The target is ribonuclease P protein component 2, from Candidatus Aenigmatarchaeota archaeon.

Target sequence: MREKKRYIVFRIHSEQPVPYHSLKSAIIDSLLEFLGENDFAKAKPRLIKNLCNGKEGFLQTSPKWVDPCKFALALVHQVADQKIIIQTIKVAGTIKSGKLALIANKKFP

Starting nanobody, numbered sequentially along the chain: DVQLVESGGGSVQAGGSLRLSCAASGKTSIIKAMGWFRQAPGKEREGVAAGRRSDGKTYYADSVKGRFTVSLDNAENTVYLQMNSLKPEDTALYYCAADSAYYGDNLDPNDYDYWGQGTQVTVSS

The predicted pose of the binder on its target:
Amino acid sequence: MREKKRYIVFRIHSEQPVPYHSLKSAIIDSLLEFLGENDFAKAKPRLIKNLCNGKEGFLQTSPKWVDPCKFALALVHQVADQKIIIQTIKVAGTIKSGKLALIANKKFP
Amino acid sequence: DVQLVESGGGSVQAGGSLRLSCAASGKTSIIKAMGWFRQAPGKEREGVAAGRRSDGKTYYADSVKGRFTVSLDNAENTVYLQMNSLKPEDTALYYCAADSAYYGDNLDPNDYDYWGQGTQVTVSS
């Protein structure tokens, strides 16, 4: 009945932390360009604002749309005149699991 | 930064009408949607109506469909809410909000980055 959710957990490689509104705009524009409006509406990709800190973030979507959303994230290479790389750390079924993956990744880069 | 200033709130008898407006200033080029939210005492903030700037598509809460109309003036960076056939249940503090995203249902307050201070709407029976 209700759709399961997945969290694409990512790290941002940039010289300065990326402001949330700039990151959101760039990611959503890339998703719209890659998916088109119809598929974007089905995927319902959403950044989780309180988990985006300028260096890391979570993109929520549904299981079917994870791989297309990962590709759209990888296509973002510039935000606010700053070159960036968005690295997927994990696709998690829960926010807790995603947070643990970010901690483990920081210790063993 | 984006700043939002609401106006048009007030008191009206049931069945009456009010028109709210909200002007955006600052870095308005980043705004992709504007909308209206409301909060009654003891309740959570809920989406009322929103408009997408790129194509003018609008979204409404079921409780206001057919009574409220949201409209955007992109040249003036202003969103309006025409509220007709007002009911006492519409009494609330009405907030203008702005966002840089395109979501299929744009009435989730968590999707909006910028908020006004609110304008009170009171509907007496």

All structures and binding changes described here are computed predictions, and none has been measured.

With tyrosine in place of Lys32 in the binder's CDR1 and threonine in place of Asp108 in CDR3, the predicted hold on the target loosens. In the starting design, Lys32 forms a salt bridge with the target's Asp29, and Asp108 forms one with its Arg46. Both charges are now gone, and the candidate cannot be placed reliably on the target. The starting design remains the running best.

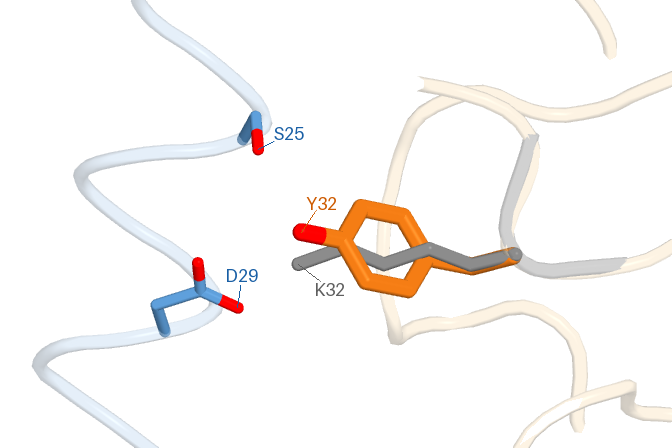
Tyrosine in place of Lys32 near target Ser25 and Asp29, overlaid on the earlier pose, with the old side chain gray, the new one orange and target residues blue. Only one of the repeated predictions is pictured each time, with dashes for its possible hydrogen bonds; a bond that most other predictions lack is treated as absent in the text.

Given only threonine in place of Asp108, the candidate is expected to surpass the running best in binding. Thr108 makes no lasting contact, but the binder's Lys32 gains a hydrogen bond to target Ser25. The bridge from position 108 to Arg46 appears dispensable, which points to Tyr32 as the liability in the previous pair. Thr108 is carried forward.

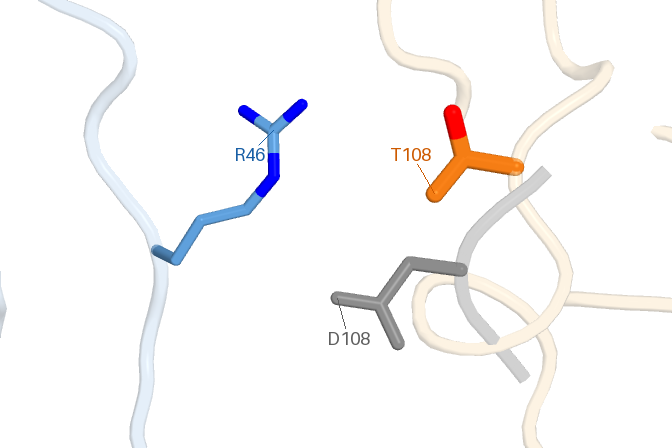
Threonine in place of Asp108, with target Arg46.

The binder bearing glutamate in place of Asp111, in CDR3, is predicted to stick less well than the running best. Aspartate makes a backbone hydrogen bond to target Lys24 and a salt bridge with Arg46, whereas glutamate only grazes Lys24. The charge is unchanged, so the extra methylene probably spoils the fit. Asp111 stays.

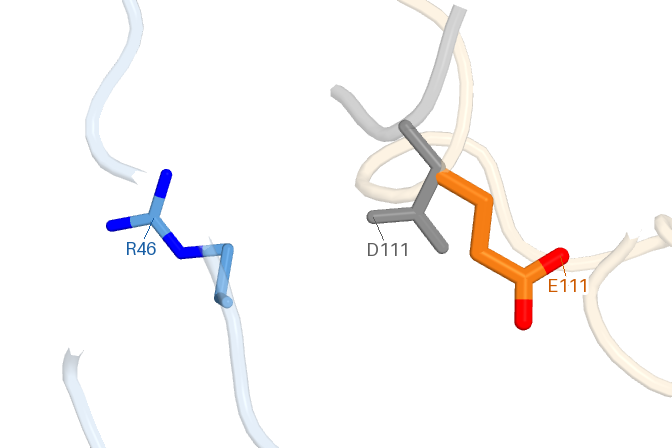
Glutamate in place of Asp111, with target Arg46.

Once valine is introduced in place of Leu107 in CDR3, the nanobody becomes a tighter binder in the prediction. Neither side chain keeps contact with the target, although the binder's Lys57 gains a salt bridge with target Glu37. The smaller, beta-branched residue may act indirectly, by changing how the loop sits. Val107 joins Thr108 in the running best.

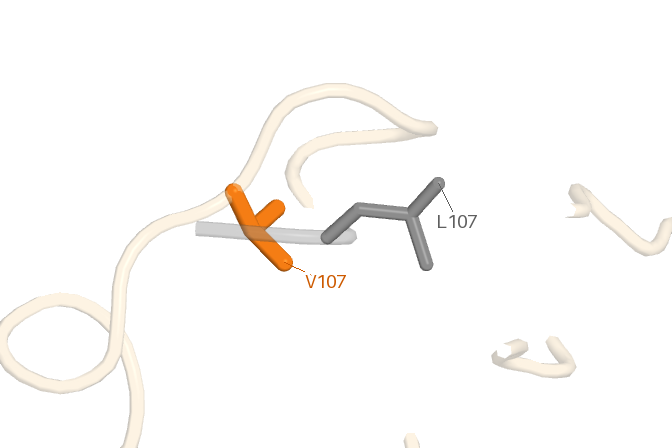
Valine in place of Leu107, with the old binder overlaid on the new pose and no target residue close enough to draw.

With tyrosine in place of the binder's Asp111, the modelled hold loosens sharply. No dependable pose emerges to replace the one in which aspartate engages target Lys24 and Arg46. Taken with the glutamate result, this suggests a position that needs a short acid. The substitution is dropped.

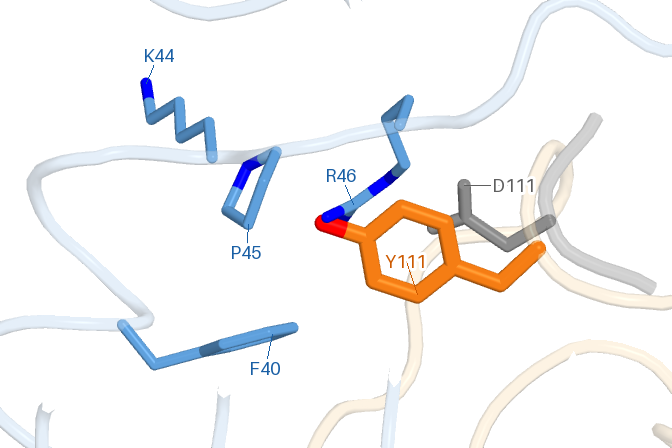
Tyrosine in place of Asp111, overlaid on the earlier pose beside target Phe40, Lys44, Pro45 and Arg46.

Given alanine in place of Thr58 in CDR2, the candidate is expected to roughly equal the running best in binding. Neither residue holds any steady contact with the target, so trimming the side chain plausibly matters little. Thr58 is retained.

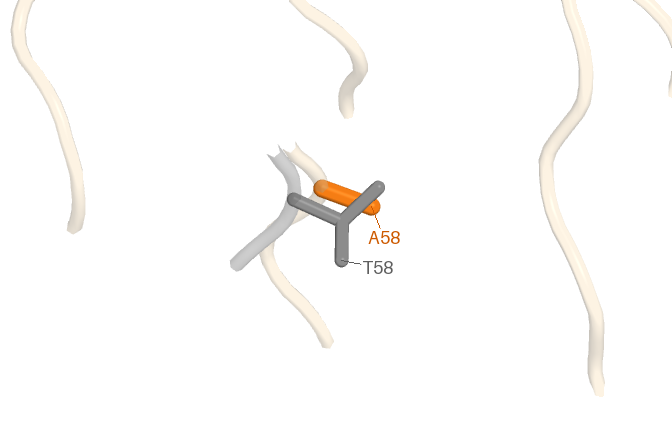
Alanine in place of Thr58, with no target residue close enough to draw.

The binder bearing tyrosine in place of Pro109, in CDR3, is predicted to stick less well than the running best. Proline has no stable target contact, while the new ring lies against target Phe40 and Lys44. The binder's Tyr103 also gains a hydrogen bond to Lys24 and stops packing against Arg46. Added contact need not help: proline restricts the backbone, and freeing the loop may cost more than the ring supplies. Pro109 stays.

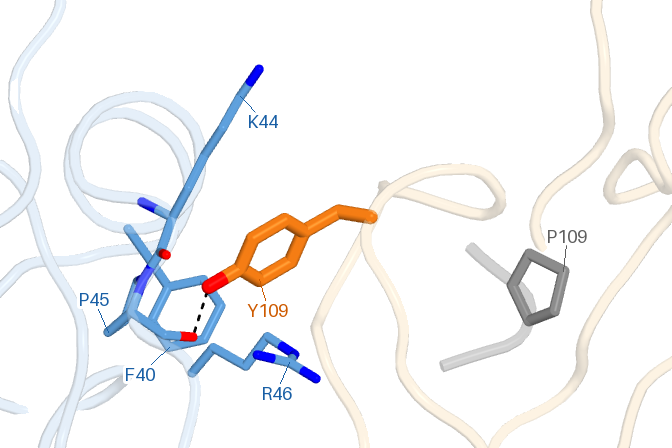
Tyrosine in place of Pro109 beside target Phe40, Lys44, Pro45 and Arg46, with the old binder overlaid on the new pose.

Once asparagine in place of Ile30, in CDR1, is combined with tyrosine in place of Pro109, the predicted binding becomes much weaker. Asn30 still rests against target His21. Tyr109 again meets Phe40 and Lys44, and adds a hydrogen bond to the backbone of Pro45. However, the binder's Ser100 loses its hydrogen bonds to His21 and Ser25, and Lys57 loses its bridge to Glu37. Since Tyr109 alone does less harm, the nonpolar isoleucine seems the better neighbor for His21. Neither substitution is kept.

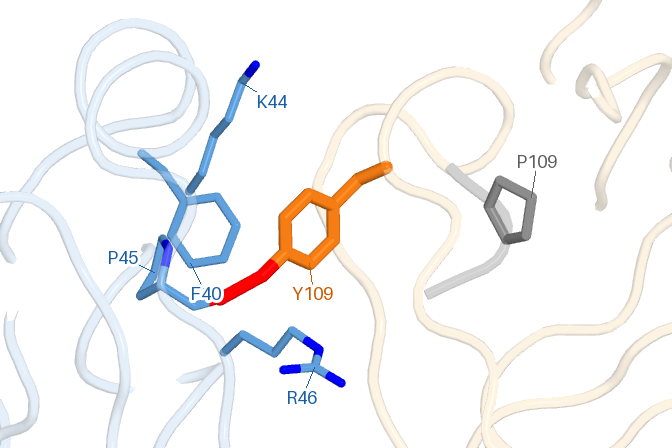
Tyrosine in place of Pro109 beside target Phe40, Lys44, Pro45 and Arg46, with the old binder overlaid on this candidate's pose.

With leucine in place of the binder's Lys32 and tyrosine in place of Pro109, the computed hold loosens greatly. The complex has no trustworthy pose, although Tyr109 alone allows one. Leucine can supply neither lysine's salt bridge to target Asp29 nor its hydrogen bond to Ser25. As with Tyr32, the missing amine is the likely problem, and the pair is set aside.

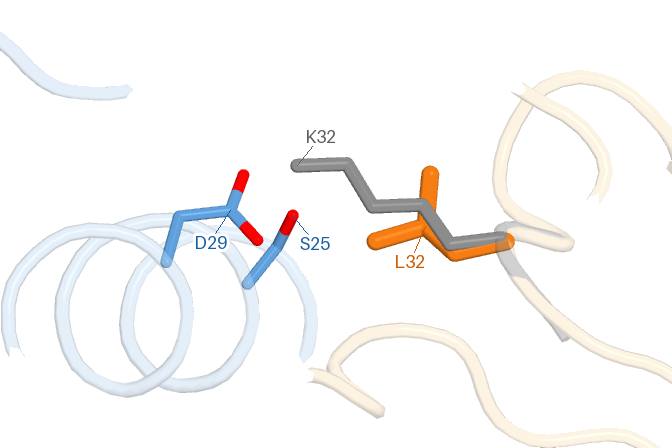
Leucine in place of Lys32, overlaid on the earlier pose beside target Ser25 and Asp29.

Given tyrosine in place of Lys57 in CDR2, the candidate is expected to fall short of the running best in binding. The salt bridge to target Glu37 disappears, and the neutral ring finds no steady partner. This acidic spot apparently prefers a positive charge opposite it, and Lys57 remains.

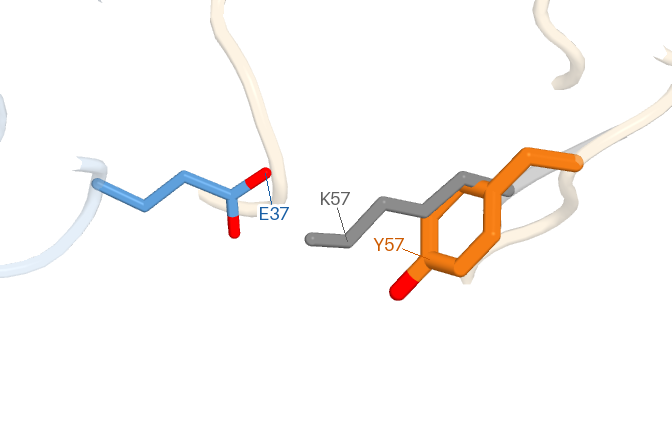
Tyrosine in place of Lys57, with target Glu37.

The binder bearing isoleucine in place of Ser100 and glutamate in place of Asp111, both in CDR3, is predicted to stick less well than the running best. Ile100 trades serine's hydrogen bonds for packing against target His21, Lys24 and Ser25. Glu111 bridges to Arg46 but lacks the backbone bond to Lys24. The whole binder shifts: its Ile30 moves from His21 to Ser25, and Ser54 takes over from Lys57 at target Glu37. Glutamate was already unfavorable in an earlier design, so isoleucine's share is unclear. Both are discarded.

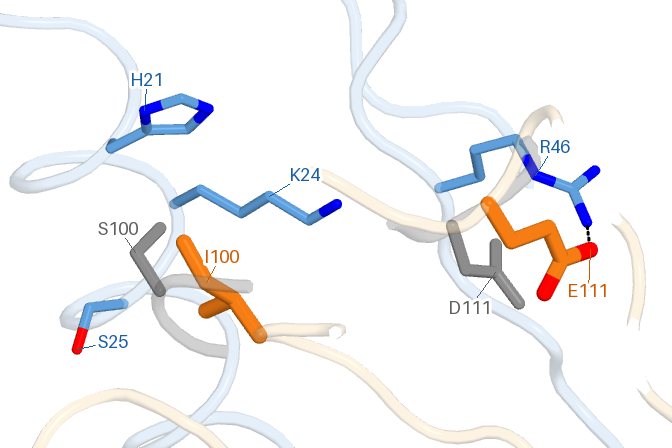
Isoleucine in place of Ser100 and glutamate in place of Asp111, with target His21, Lys24, Ser25 and Arg46.

Once alanine is introduced in place of Tyr103 in CDR3, the nanobody is modelled as a far weaker binder. The tyrosine lies across target Lys24, Ile28, Phe40 and Arg46, whereas alanine reaches only Phe40. The binder's Asp111 also stops packing against Arg46, and a bridge gained between its Arg52 and target Glu37 does not compensate. The ring probably anchors the loop by covering hydrophobic surface. Tyr103 stays.

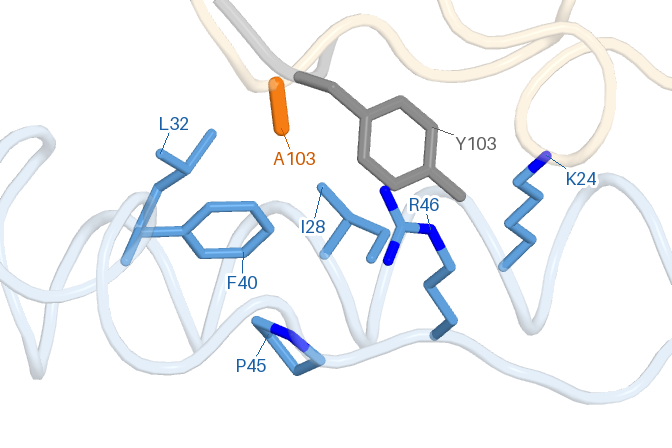
Alanine in place of Tyr103, with target Lys24, Ile28, Leu32, Phe40, Pro45 and Arg46.

With phenylalanine in place of the binder's Ser100 and tryptophan in place of Tyr103, the predicted hold loosens markedly. No convincing pose is found. Serine fits closely against target His21 and Ser25, and tyrosine already fills its own patch, so either larger side chain might crowd the interface. Their effects cannot be separated, and neither is adopted.

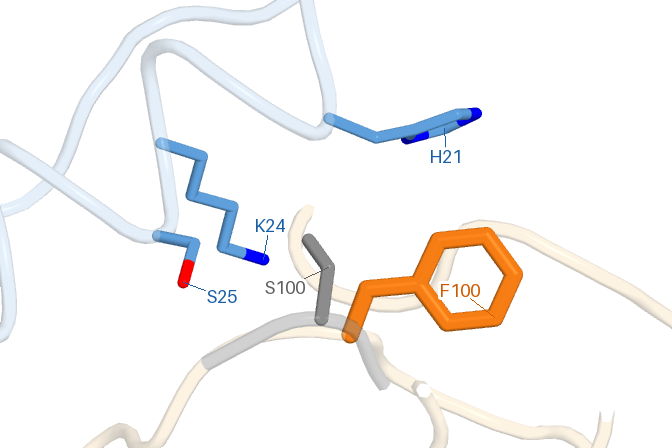
Phenylalanine in place of Ser100, with target His21, Lys24 and Ser25.

Given lysine in place of Asp105 and arginine in place of Asn106, both in CDR3, the candidate is expected to surpass the running best in binding. Neither original residue has a lasting target contact. Lys105 now hydrogen-bonds to target Asn38, while Arg106 lies against Phe40 and Lys44 and hydrogen-bonds to the backbone of Pro45. The binder's Tyr103 swaps packing on Lys24 for a hydrogen bond, and both it and Asp111 stop packing against Arg46. Long side chains with hydrogen-bond donors seem to extend the interface here, notably with Pro109 intact, though neither can be credited alone. Both enter the running best.

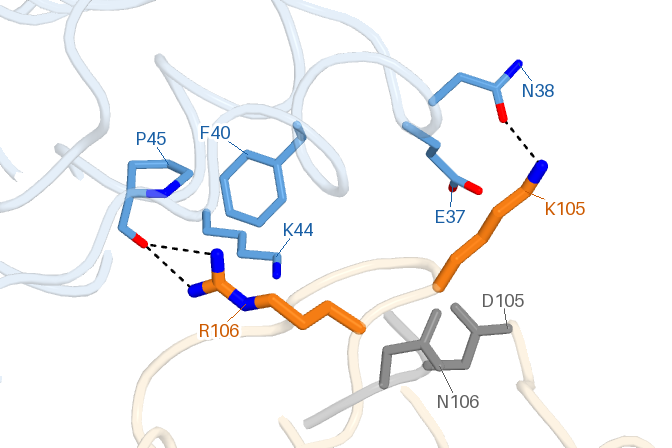
Lysine in place of Asp105 and arginine in place of Asn106, with target Glu37, Asn38, Phe40, Lys44 and Pro45.

The binder bearing tryptophan in place of Arg53, in CDR2, is predicted to stick about as well as the running best. Position 53 makes no steady contact in either form. A new hydrogen bond from the binder's Tyr59 to target Glu37 brings no evident benefit, and Arg53 is retained.

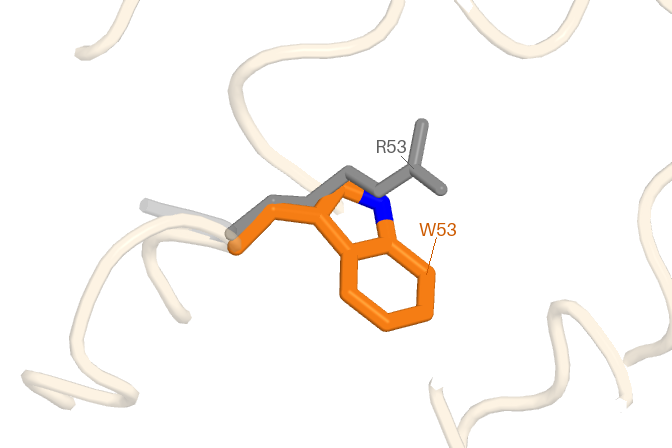
Tryptophan in place of Arg53, with no target residue close enough to draw.

Once tyrosine is introduced in place of the binder's Lys105, the computed binding becomes weaker. Tyrosine preserves a hydrogen bond to target Asn38 and adds packing against Glu37 and Asn38, so the contacts alone do not explain the decline. A positive charge may suit the neighborhood of Glu37 better. Lys105 stays.

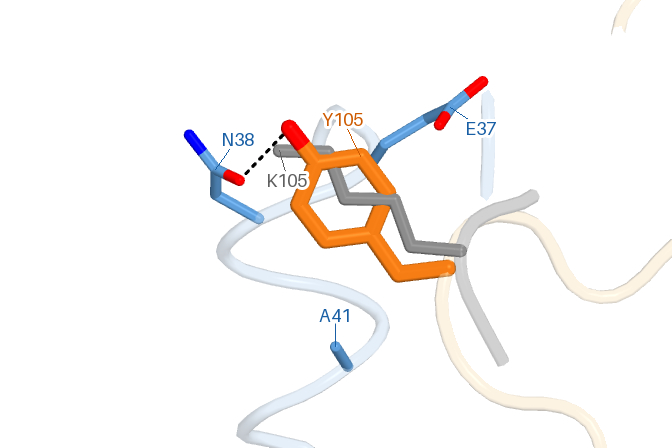
Tyrosine in place of Lys105, with target Glu37, Asn38 and Ala41.

With lysine in place of Tyr103 and glycine in place of Tyr114, both in CDR3, the predicted hold loosens severely. The candidate has no reliable pose. Lysine removes the ring that covers target Ile28 and Phe40 and puts a like charge near Lys24. Tyr114 has no steady target contact, but glycine could destabilize the base of the loop. Either may contribute, and neither is kept.

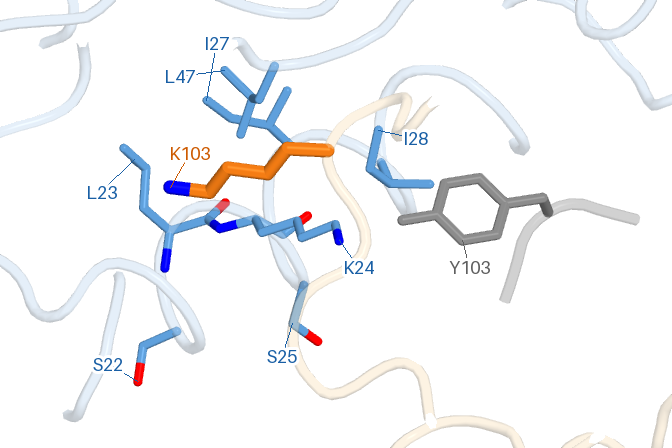
Lysine in place of Tyr103, overlaid on the earlier pose beside target Ser22, Leu23, Lys24, Ser25, Ile27, Ile28 and Leu47.

The best design overall carries Lys105, Arg106, Val107 and Thr108. It is predicted to bind far better than the starting nanobody, with moderate confidence in the modelled interface.

Final sequence: DVQLVESGGGSVQAGGSLRLSCAASGKTSIIKAMGWFRQAPGKEREGVAAGRRSDGKTYYADSVKGRFTVSLDNAENTVYLQMNSLKPEDTALYYCAADSAYYGKRVTPNDYDYWGQGTQVTVSS

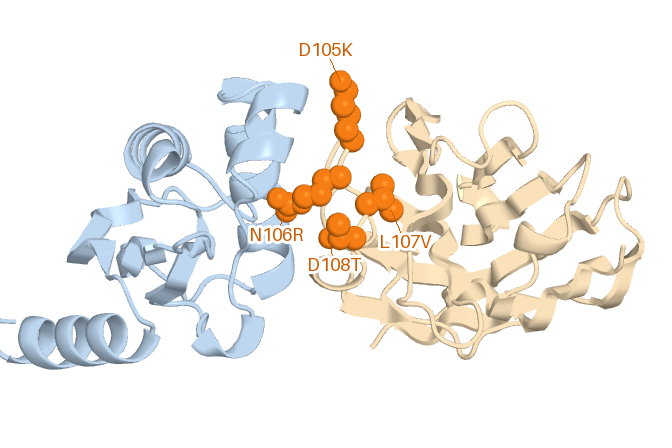
The final complex, with the target pale blue, the binder pale orange and the side chains that differ from the start as orange spheres.

Against this target, the predictions favor an aromatic anchor surrounded by matched charges. The binder's Tyr103 covers target Ile28 and Phe40, with Ala101 also against Ile28. Target Lys24 takes salt bridges from Asp99 and Asp113 and a backbone hydrogen bond from Asp111, where the short acid is preferred. The target's Asp29 and Glu37 call for positive partners, supplied by Lys32 and Lys57. Nonpolar Ile30 and small, polar Ser100 suit target His21, while long, basic side chains at binder positions 105 and 106 reach Asn38 and the patch formed by Phe40, Lys44 and Pro45. Valine at 107 and threonine at 108 are favored despite making no steady contact.

The predictions argue against removing the ring at binder position 103, neutralizing Lys32, Lys57 or Lys105, enlarging Asp111, or exchanging Pro109 for a bulky ring merely to add contact. Bulk at position 100 is also suspect, although it appears only alongside other substitutions.